Shaping a minibinder against CheW

The starting design is a 63-residue, three-helix minibinder modelled against the purine-binding chemotaxis protein CheW from Cyanobacteriota. Every structure and binding effect here is computed rather than measured, and may be mistaken.

Target sequence: MSNSVKQALSVNPTSPLERAADLDATLASVAADPGESEQKFLRFRLGQDTALLAVDVITQVLKIASSEILPVPQMPGCVLGLYNWRGEMLWLVDLDQFLGLPQALSTVEAWATRMVITVQIRNQVLGLVVPQVNDIEPHEIRQIQPATAALFPSRLLPFIQGYLTESGSAVLDVVAIARAPLWQTCHR

Starting binder sequence: MEERVKELEKMLLELWEEYQEKNKNNPDFISWEDFLNLLKKMGWERIIKAIEEFYEFFMQEPD

Co-folded model of the target and the binder:
């Protein structure tokens, strides 16, 4: 498993190790999509399944220690706290909790480290915390179709940009996530 | 300006005590030692600014 994945990643002239730095280097080294027919996506764990984010909205992938997260009281429950990122304060949001998804139980109970996908939303950057980050995948734009209530729970539809027809994987809408009324509702 | 910052620091410390009480049975909650180290490393002014920006960007409620 790991050797085959490392060899696939090494084809993209990135570092030889599977770390947050390796994924970040891969994001930086990936050439622009040669045509408008394909786009690059990062696959990651969401609930008990996986989902996709367009690479275009991702700034960096981080692996951080839970002890580096400063909790802030009176924030919505999905807001884990602040992280000092490149000399700036970055808000961290647990994506499973934000979406109201059941978290997958793992064999590892310790929360020693967290995977963070930093996303650019207009003039702001937000850290989306997920249990696991997988690989960058190219997909044809025409294979991404509008999500419907037949395929996804209605509470999730506002946050789904589309879905990949071959796997059924959702492509998340980071703008919708950043503007969600849930943050306002949680304080009422 | 100085008075505003001190007022916010006091409010945050009081809220943190309440937050710790609500999380005293949560094994994933940050230890007091780790909290103090982060607070010292980040600094009150940066934390307060980040909280103000969160409300400005995500909440739209005036304080």
């Amino acid at each position: 498993m790991s050797n085959s994945v490392k060899q696939a990643l090494s084809v993209n002239p990135t570092s030889p190790l599977e770390r947050a730095a390796d994924l970040d280097a891969t994001l930086a080294s990936v050439a622009a999509d040669p045509g408008e027919s394909e786009q690059k996506f990062l696959r990651f764990r969401l609930g008990q399944d996986t989902a996709l984010l367009a690479v275009d909205v991702i700034t960096q992938v981080l692996k951080i220690a839970s002890s580096e997260i400063l909790p802030v009281p009176q924030m919505p429950g999905c807001v884990l706290g602040l992280y000092n990122w490149r000399g700036e304060m970055l808000w961290l949001v647990d994506l499973d909790q934000f979406l109201g998804l059941p978290q997958a139980l793992s064999t590892v109970e310790a929360w020693a480290t967290r995977m963070v996908i930093t996303v650019q939303i207009r003039n702001q950057v937000l850290g989306l915390v997920v249990p696991q980050v997988n690989d960058i995948e190219p997909h044809e734009i025409r294979q991404i179709q509008p999500a419907t209530a037949a395929l996804f729970p209605s509470r999730l539809l506002p946050f789904i940009q589309g879905y990949l027809t071959e796997s059924g994987s959702a492509v998340l809408d980071v703008v919708a996530i950043a503007r969600a009324p849930l943050w306002q509702t949680c304080h009422r | 300006m100085e008075e505003r910052v001190k007022e916010l620091e006091k409010m945050l410390l009081e809220l943190w005590e309440e937050y710790q009480e609500k999380n005293k049975n949560n094994p994933d909650f940050i230890s007091w030692e780790d909290f103090l180290n982060l607070l010292k490393k980040m600094g009150w002014e940066r934390i307060i600014k980040a909280i103000e920006e969160f409300y400005e960007f995500f909440m739209q409620e005036p304080d």

The binder's first helix lies against a target loop at Pro71, Pro73 and Gln74. Its second covers the target's Leu70 and reaches strand residues Tyr83, Asn84 and Met89, while its third crosses the target's Val72, Met75, Leu82 and Trp91. Below, residues numbered up to 63 belong to the binder and higher ones to the target. Each variant is made from the baseline, the best design so far, and compared with it.

In the second helix, Leu38 rests on the target's Glu68, Ile69 and Leu70. In the third, Ile51 meets Val72, Met75 and Trp91, and Phe57 meets Gln124. Would lysine in place of Leu38, valine in place of Ile51 and tyrosine in place of Phe57 hurt the binder's grip?

Yes, predicted binding weakens greatly. No reliable bound arrangement emerges, perhaps because one hydrophobic contact residue becomes charged while another shrinks.

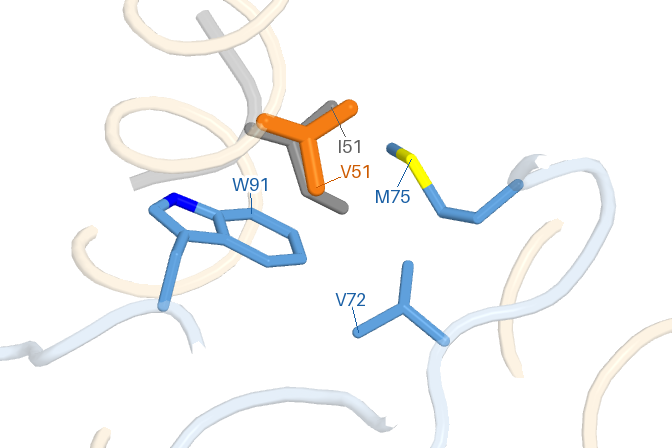
Valine in place of Ile51 near Val72, Met75 and Trp91, with the old side chain gray, the new one orange and target residues blue. In every panel, a dashed line is a polar contact in that particular model; the discussion ignores those that don't recur across predictions.

Leu15, in the first helix, touches the target's Pro73 and Gln74, and Leu38 still covers Glu68 through Leu70. Is isoleucine in place of Leu15, with arginine in place of Leu38, a help, a hindrance or neither?

A hindrance to predicted binding. Ile15 meets Pro71 and Pro73, while Arg38 trades leucine's packing for a hydrogen bond to the Ser67 backbone. Phe29 and Ile30 also leave Pro71. The new contacts probably fail to repay the lost packing.

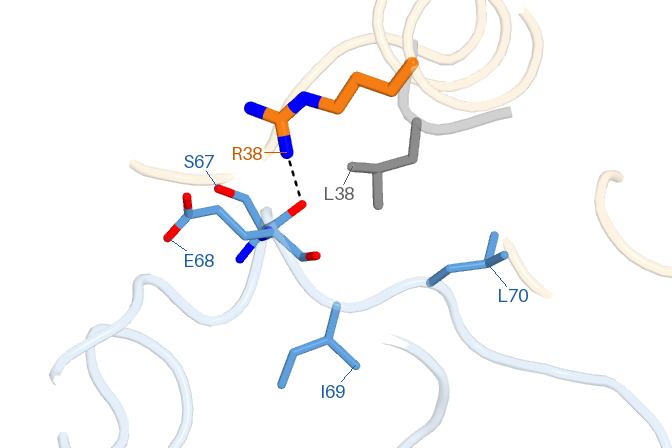
Arginine in place of Leu38, beside target residues Ser67 through Leu70.

Neither Glu18 in the first helix nor Asn26 in the following loop keeps contact with the target. In what direction, if any, would alanine in place of Glu18 and serine in place of Asn26 move binding?

Upward, by prediction, and both mutations enter the baseline. Ala18 grazes the target's Pro71 and Pro73, while Ser26 stays free. Although some proline contacts disappear, Lys22 now meets Pro71 and Tyr19 hydrogen-bonds to the Ser67 backbone. Small, helix-friendly alanine may suit the nonpolar prolines better than glutamate, but either mutation could be responsible.

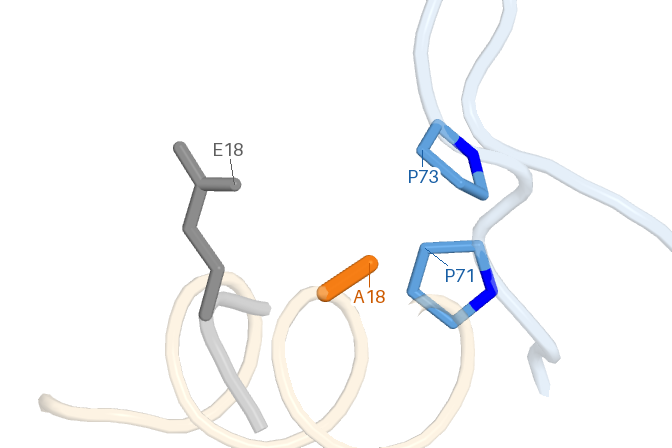
Alanine in place of Glu18 near the target's Pro71 and Pro73, with the old binder laid onto the new pose.

Lys22 lies on the target's Pro71; in the third helix, Ile47 contacts Leu70 and Tyr55 brushes Trp183. Is binding lost with isoleucine in place of Lys22, methionine in place of Ile47 and phenylalanine in place of Tyr55?

Yes, predicted binding declines sharply. Without a dependable model of the complex, contacts cannot explain why.

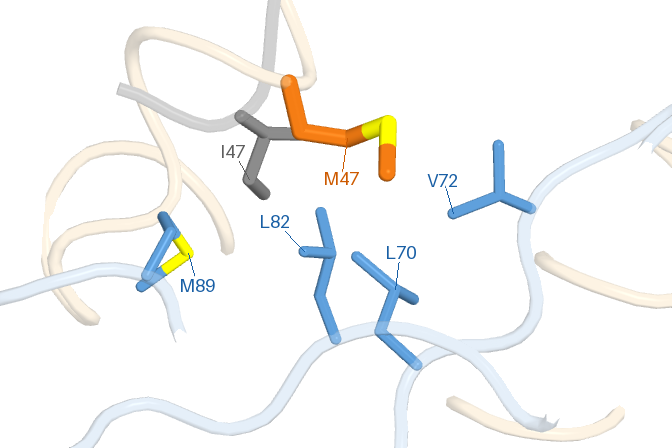
Methionine in place of Ile47, among the target's Leu70, Val72, Leu82 and Met89.

Phe35, in the second helix, skims the target's Leu70. Arg46, in the third, lies against Met89 and hydrogen-bonds to the Gly87 backbone. Where does a variant with tyrosine in place of Phe35 and aspartate in place of Arg46 land relative to the baseline?

Far below it in predicted binding. Tyr35 settles on Leu70 and Asp46 retains Met89, but the Gly87 bond disappears, as does Tyr19's bond to Ser67. Aspartate cannot donate a hydrogen bond to a backbone carbonyl, which may explain part of the loss.

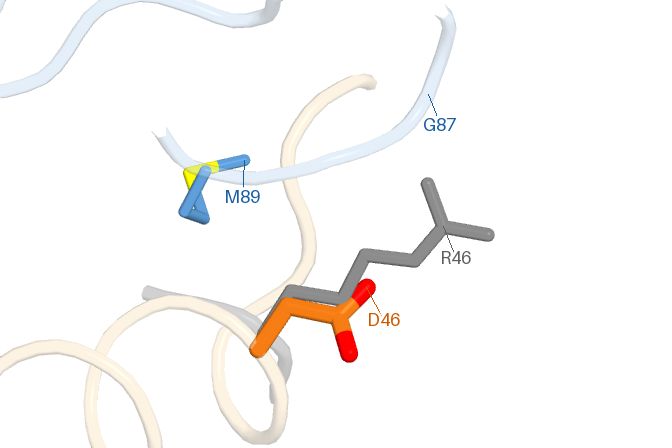
Aspartate in place of Arg46, near the target's Gly87 and Met89.

Lys22 still touches the target's Pro71 and Arg46 its Gly87 and Met89, while Phe58, late in the third helix, meets Leu126 and Leu182. Would tyrosine in place of Lys22, lysine in place of Arg46 and methionine in place of Phe58 hurt the grip?

No, they are predicted to improve it, and all three join the baseline. Tyr22 spreads over Ser66, Ile69 and Pro71 and hydrogen-bonds to Arg114. Lys46 keeps the Gly87 bond, Met58 makes no lasting contact, and Tyr55 gains a bond to the Pro73 backbone. Tyr22's broad ring and polar tip plausibly suit this mixed surface, though its contribution is not isolated.

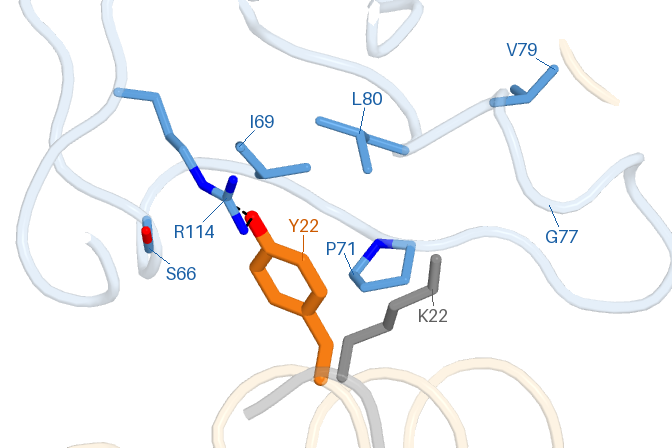
Tyrosine in place of Lys22, with target residues including Ser66, Ile69, Pro71 and Arg114.

Phe35 lightly touches the target's Leu70, and Leu38 now covers Glu68 and Leu70. What is your verdict on tyrosine in place of Phe35 with lysine in place of Leu38: help, hindrance or neither?

A large hindrance, as computed, with no trustworthy placement of the binder. Together with the arginine variant, this suggests that position 38 tolerates positive charge poorly, although Tyr35 has also appeared in an earlier setback.

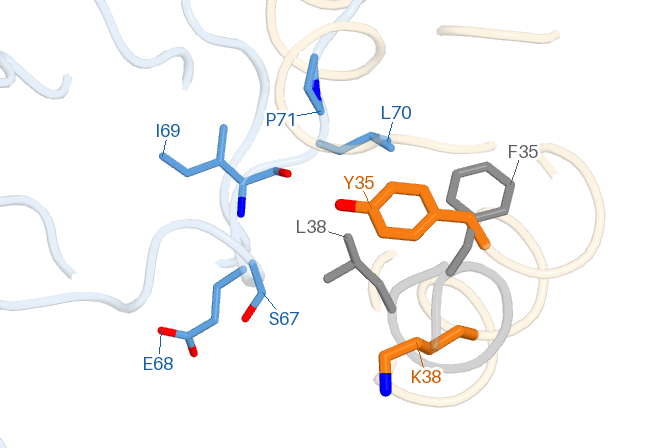
Lysine in place of Leu38 and tyrosine in place of Phe35, laid onto the earlier pose beside target residues Ser67 through Pro71.

Asn23, in the first helix, brushes the target's Ser66 and Ser67, and Ser26 now rests on Trp111. Met42, in the second helix, spans Leu70, Leu82, Tyr83, Asn84 and Met89. Which way, if any, would tyrosine in place of Asn23, aspartate in place of Ser26 and leucine in place of Met42 move binding?

Steeply downward in the prediction, even though Tyr23 hydrogen-bonds to the Ser66 and Ser67 backbone and Asp26 keeps Trp111. Tyr19 loses its Ser67 bond, and Leu42 misses Leu82. Tyr23 may compete with Tyr19, and branched leucine may lack methionine's reach.

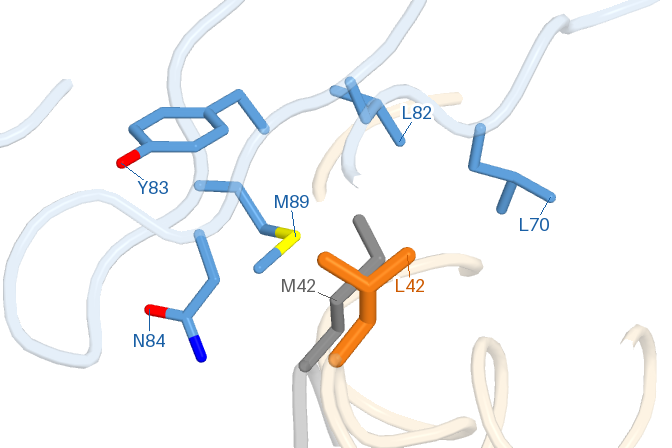
Leucine in place of Met42, among the target's Leu70, Leu82, Tyr83, Asn84 and Met89.

Ala18 sits on the target's Pro71, Leu38 on Glu68 and Leu70, and neighboring Leu39 on Leu70. Is binding lost with lysine in place of Ala18, isoleucine in place of Leu38 and phenylalanine in place of Leu39?

Yes, it is expected to fall greatly, and the binder's position becomes uncertain. Larger or differently branched side chains might crowd the target loop.

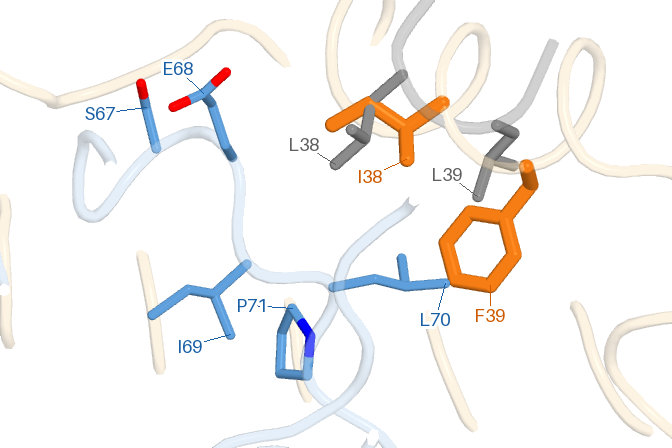
Isoleucine in place of Leu38 and phenylalanine in place of Leu39, beside target residues Ser67 through Pro71.

Loop residue Pro27 grazes the target's Trp111, Leu39 contacts Leu70, and Glu61 in the tail has no regular partner. Where do valine in place of Pro27, tyrosine in place of Leu39 and tyrosine in place of Glu61 leave the design?

Far below the baseline in predicted binding. The binder shifts, none of the new side chains holds a contact, and Tyr55 loses its Pro73 bond. Tyrosine may not fit where leucine met Leu70.

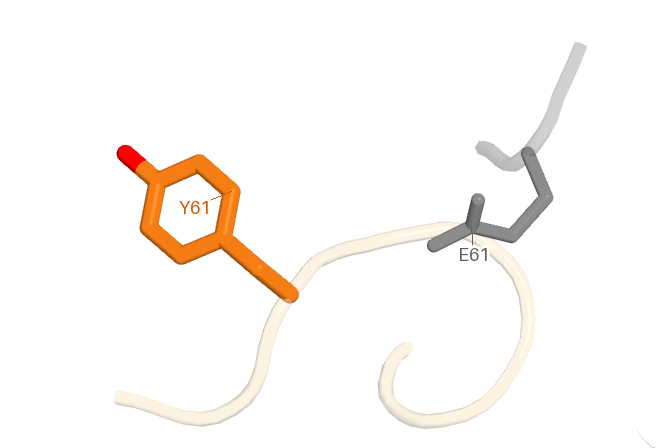
Tyrosine in place of Glu61, with the old binder laid onto the new pose and no target residue near enough to draw.

Ile51 now leans on the target's Val72, and Glu61 remains free. Would valine in place of Ile51 and histidine in place of Glu61 loosen the grip?

Yes, predicted binding weakens severely. Both variants carrying Val51 lack a convincing complex, suggesting that isoleucine's extra carbon matters, though neither tests it alone.

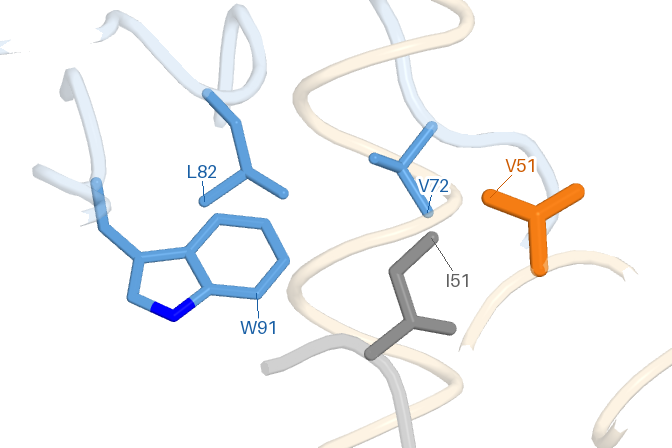
Valine in place of Ile51, laid onto the earlier pose near the target's Val72, Leu82 and Trp91.

Glu14, in the first helix, skims the target's Pro73. Tyr22 engages Ser66, Ile69, Pro71 and Arg114, and Met42 bridges Leu70 and the strands. Do aspartate in place of Glu14, glutamate in place of Tyr22 and leucine in place of Met42 help, hinder or do neither?

They greatly hinder predicted binding. Asp14 still skims Pro73, but Glu22 keeps only Pro71, Leu42 again misses Leu82, and Tyr55's Pro73 bond goes. A negative charge near Arg114 apparently cannot stand in for the ring.

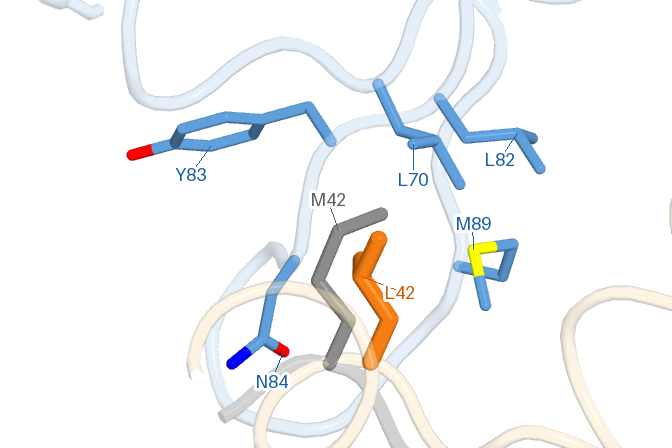
Leucine in place of Met42, facing the target's Leu70, Leu82, Tyr83, Asn84 and Met89.

Tyr19, in the first helix, rests on the target's Pro71 and bonds to the Ser67 backbone, while Phe57 now has no stable contact. In what direction, if any, would phenylalanine in place of Tyr19 and tyrosine in place of Phe57 move binding?

Far downward, as modelled. The binder shifts, Phe19 only brushes Ser67 and Pro71, and Tyr22 loses Ile69 and Arg114. Since Tyr57 stays unengaged, the missing hydroxyl at 19 is the likelier cause; it may hold the first helix in position.

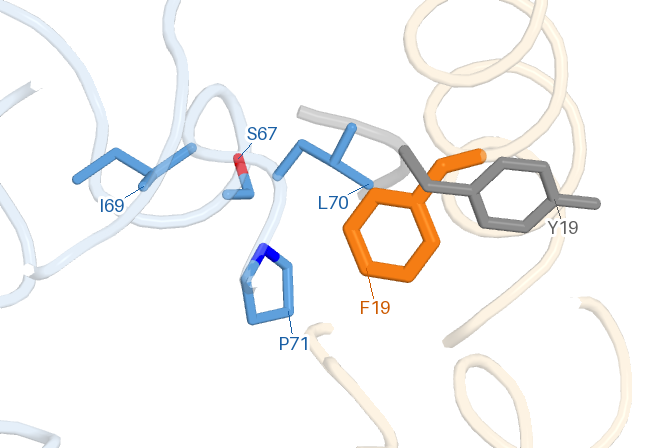
Phenylalanine in place of Tyr19 near the target's Ser67, Ile69, Leu70 and Pro71, with the old binder laid onto the new pose.

Ala18 contacts the target's Pro71, and Ile47 its Leu70. Is binding lost with serine in place of Ala18 and lysine in place of Ile47?

Yes, computed binding drops steeply, leaving no credible bound structure. Both mutations bring polar groups to nonpolar contacts, and burying lysine's charge is probably especially costly.

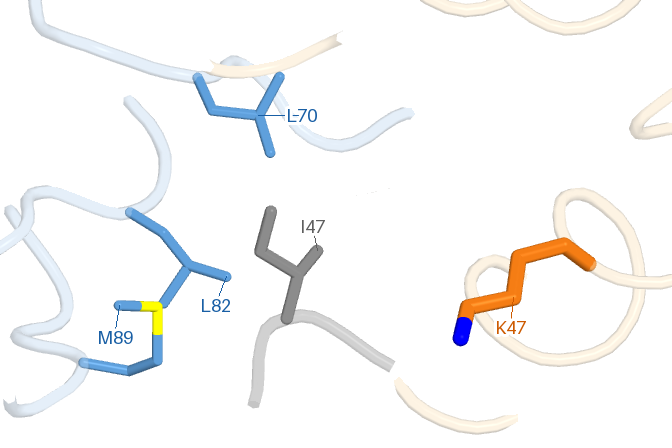
Lysine in place of Ile47, laid onto the earlier pose near the target's Leu70, Leu82 and Met89.

Tyr19 holds the target's Ser67 and Pro71, and Pro27 just reaches Trp111. Where does a variant with leucine in place of Tyr19 and valine in place of Pro27 land?

Far below the baseline in predicted binding, with its placement unresolved. Leucine offers neither ring nor hydroxyl, which fits an anchoring role for Tyr19, although losing proline's stiffness could also matter.

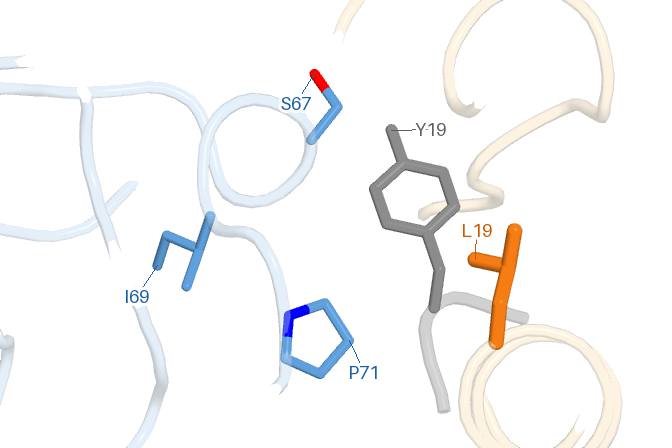
Leucine in place of Tyr19, near the target's Ser67, Ile69 and Pro71.

The best design overall carries Ala18, Tyr22, Ser26, Lys46 and Met58. It is predicted to bind far better than the start, with a confidently modelled interface.

Final binder sequence: MEERVKELEKMLLELWEAYQEYNKNSPDFISWEDFLNLLKKMGWEKIIKAIEEFYEFMMQEPD

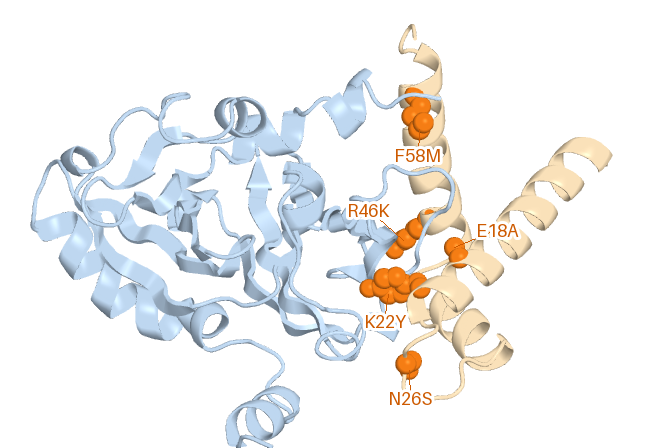
The final complex, with the target pale blue, the binder pale orange and side chains that differ from the start as orange spheres.

The predictions favor a binder that encloses the target's loop from Ile69 to Met75 with closely fitted nonpolar side chains. Leu38, Leu39 and Ile47 gather around Leu70, flexible Met42 reaches Leu82, Ala50 meets Leu82 and Met89, Ile51 covers Val72, and Phe54 lies on Met75 and Trp91. Beside the target's Pro71, they favor small Ala18 and tyrosines at 19 and 22, which bond to Ser67 and Arg114 respectively. A long hydrogen-bond donor at 46 suits the Gly87 backbone, and Tyr55 suits that of Pro73.

Because the mutations come in groups, these preferences remain inferences. The predictions argue against positive charge at 38 or 47, acids at 22 or 46, aromatic bulk at 39, shorter side chains at 42 or 51, and removing the hydroxyl of Tyr19.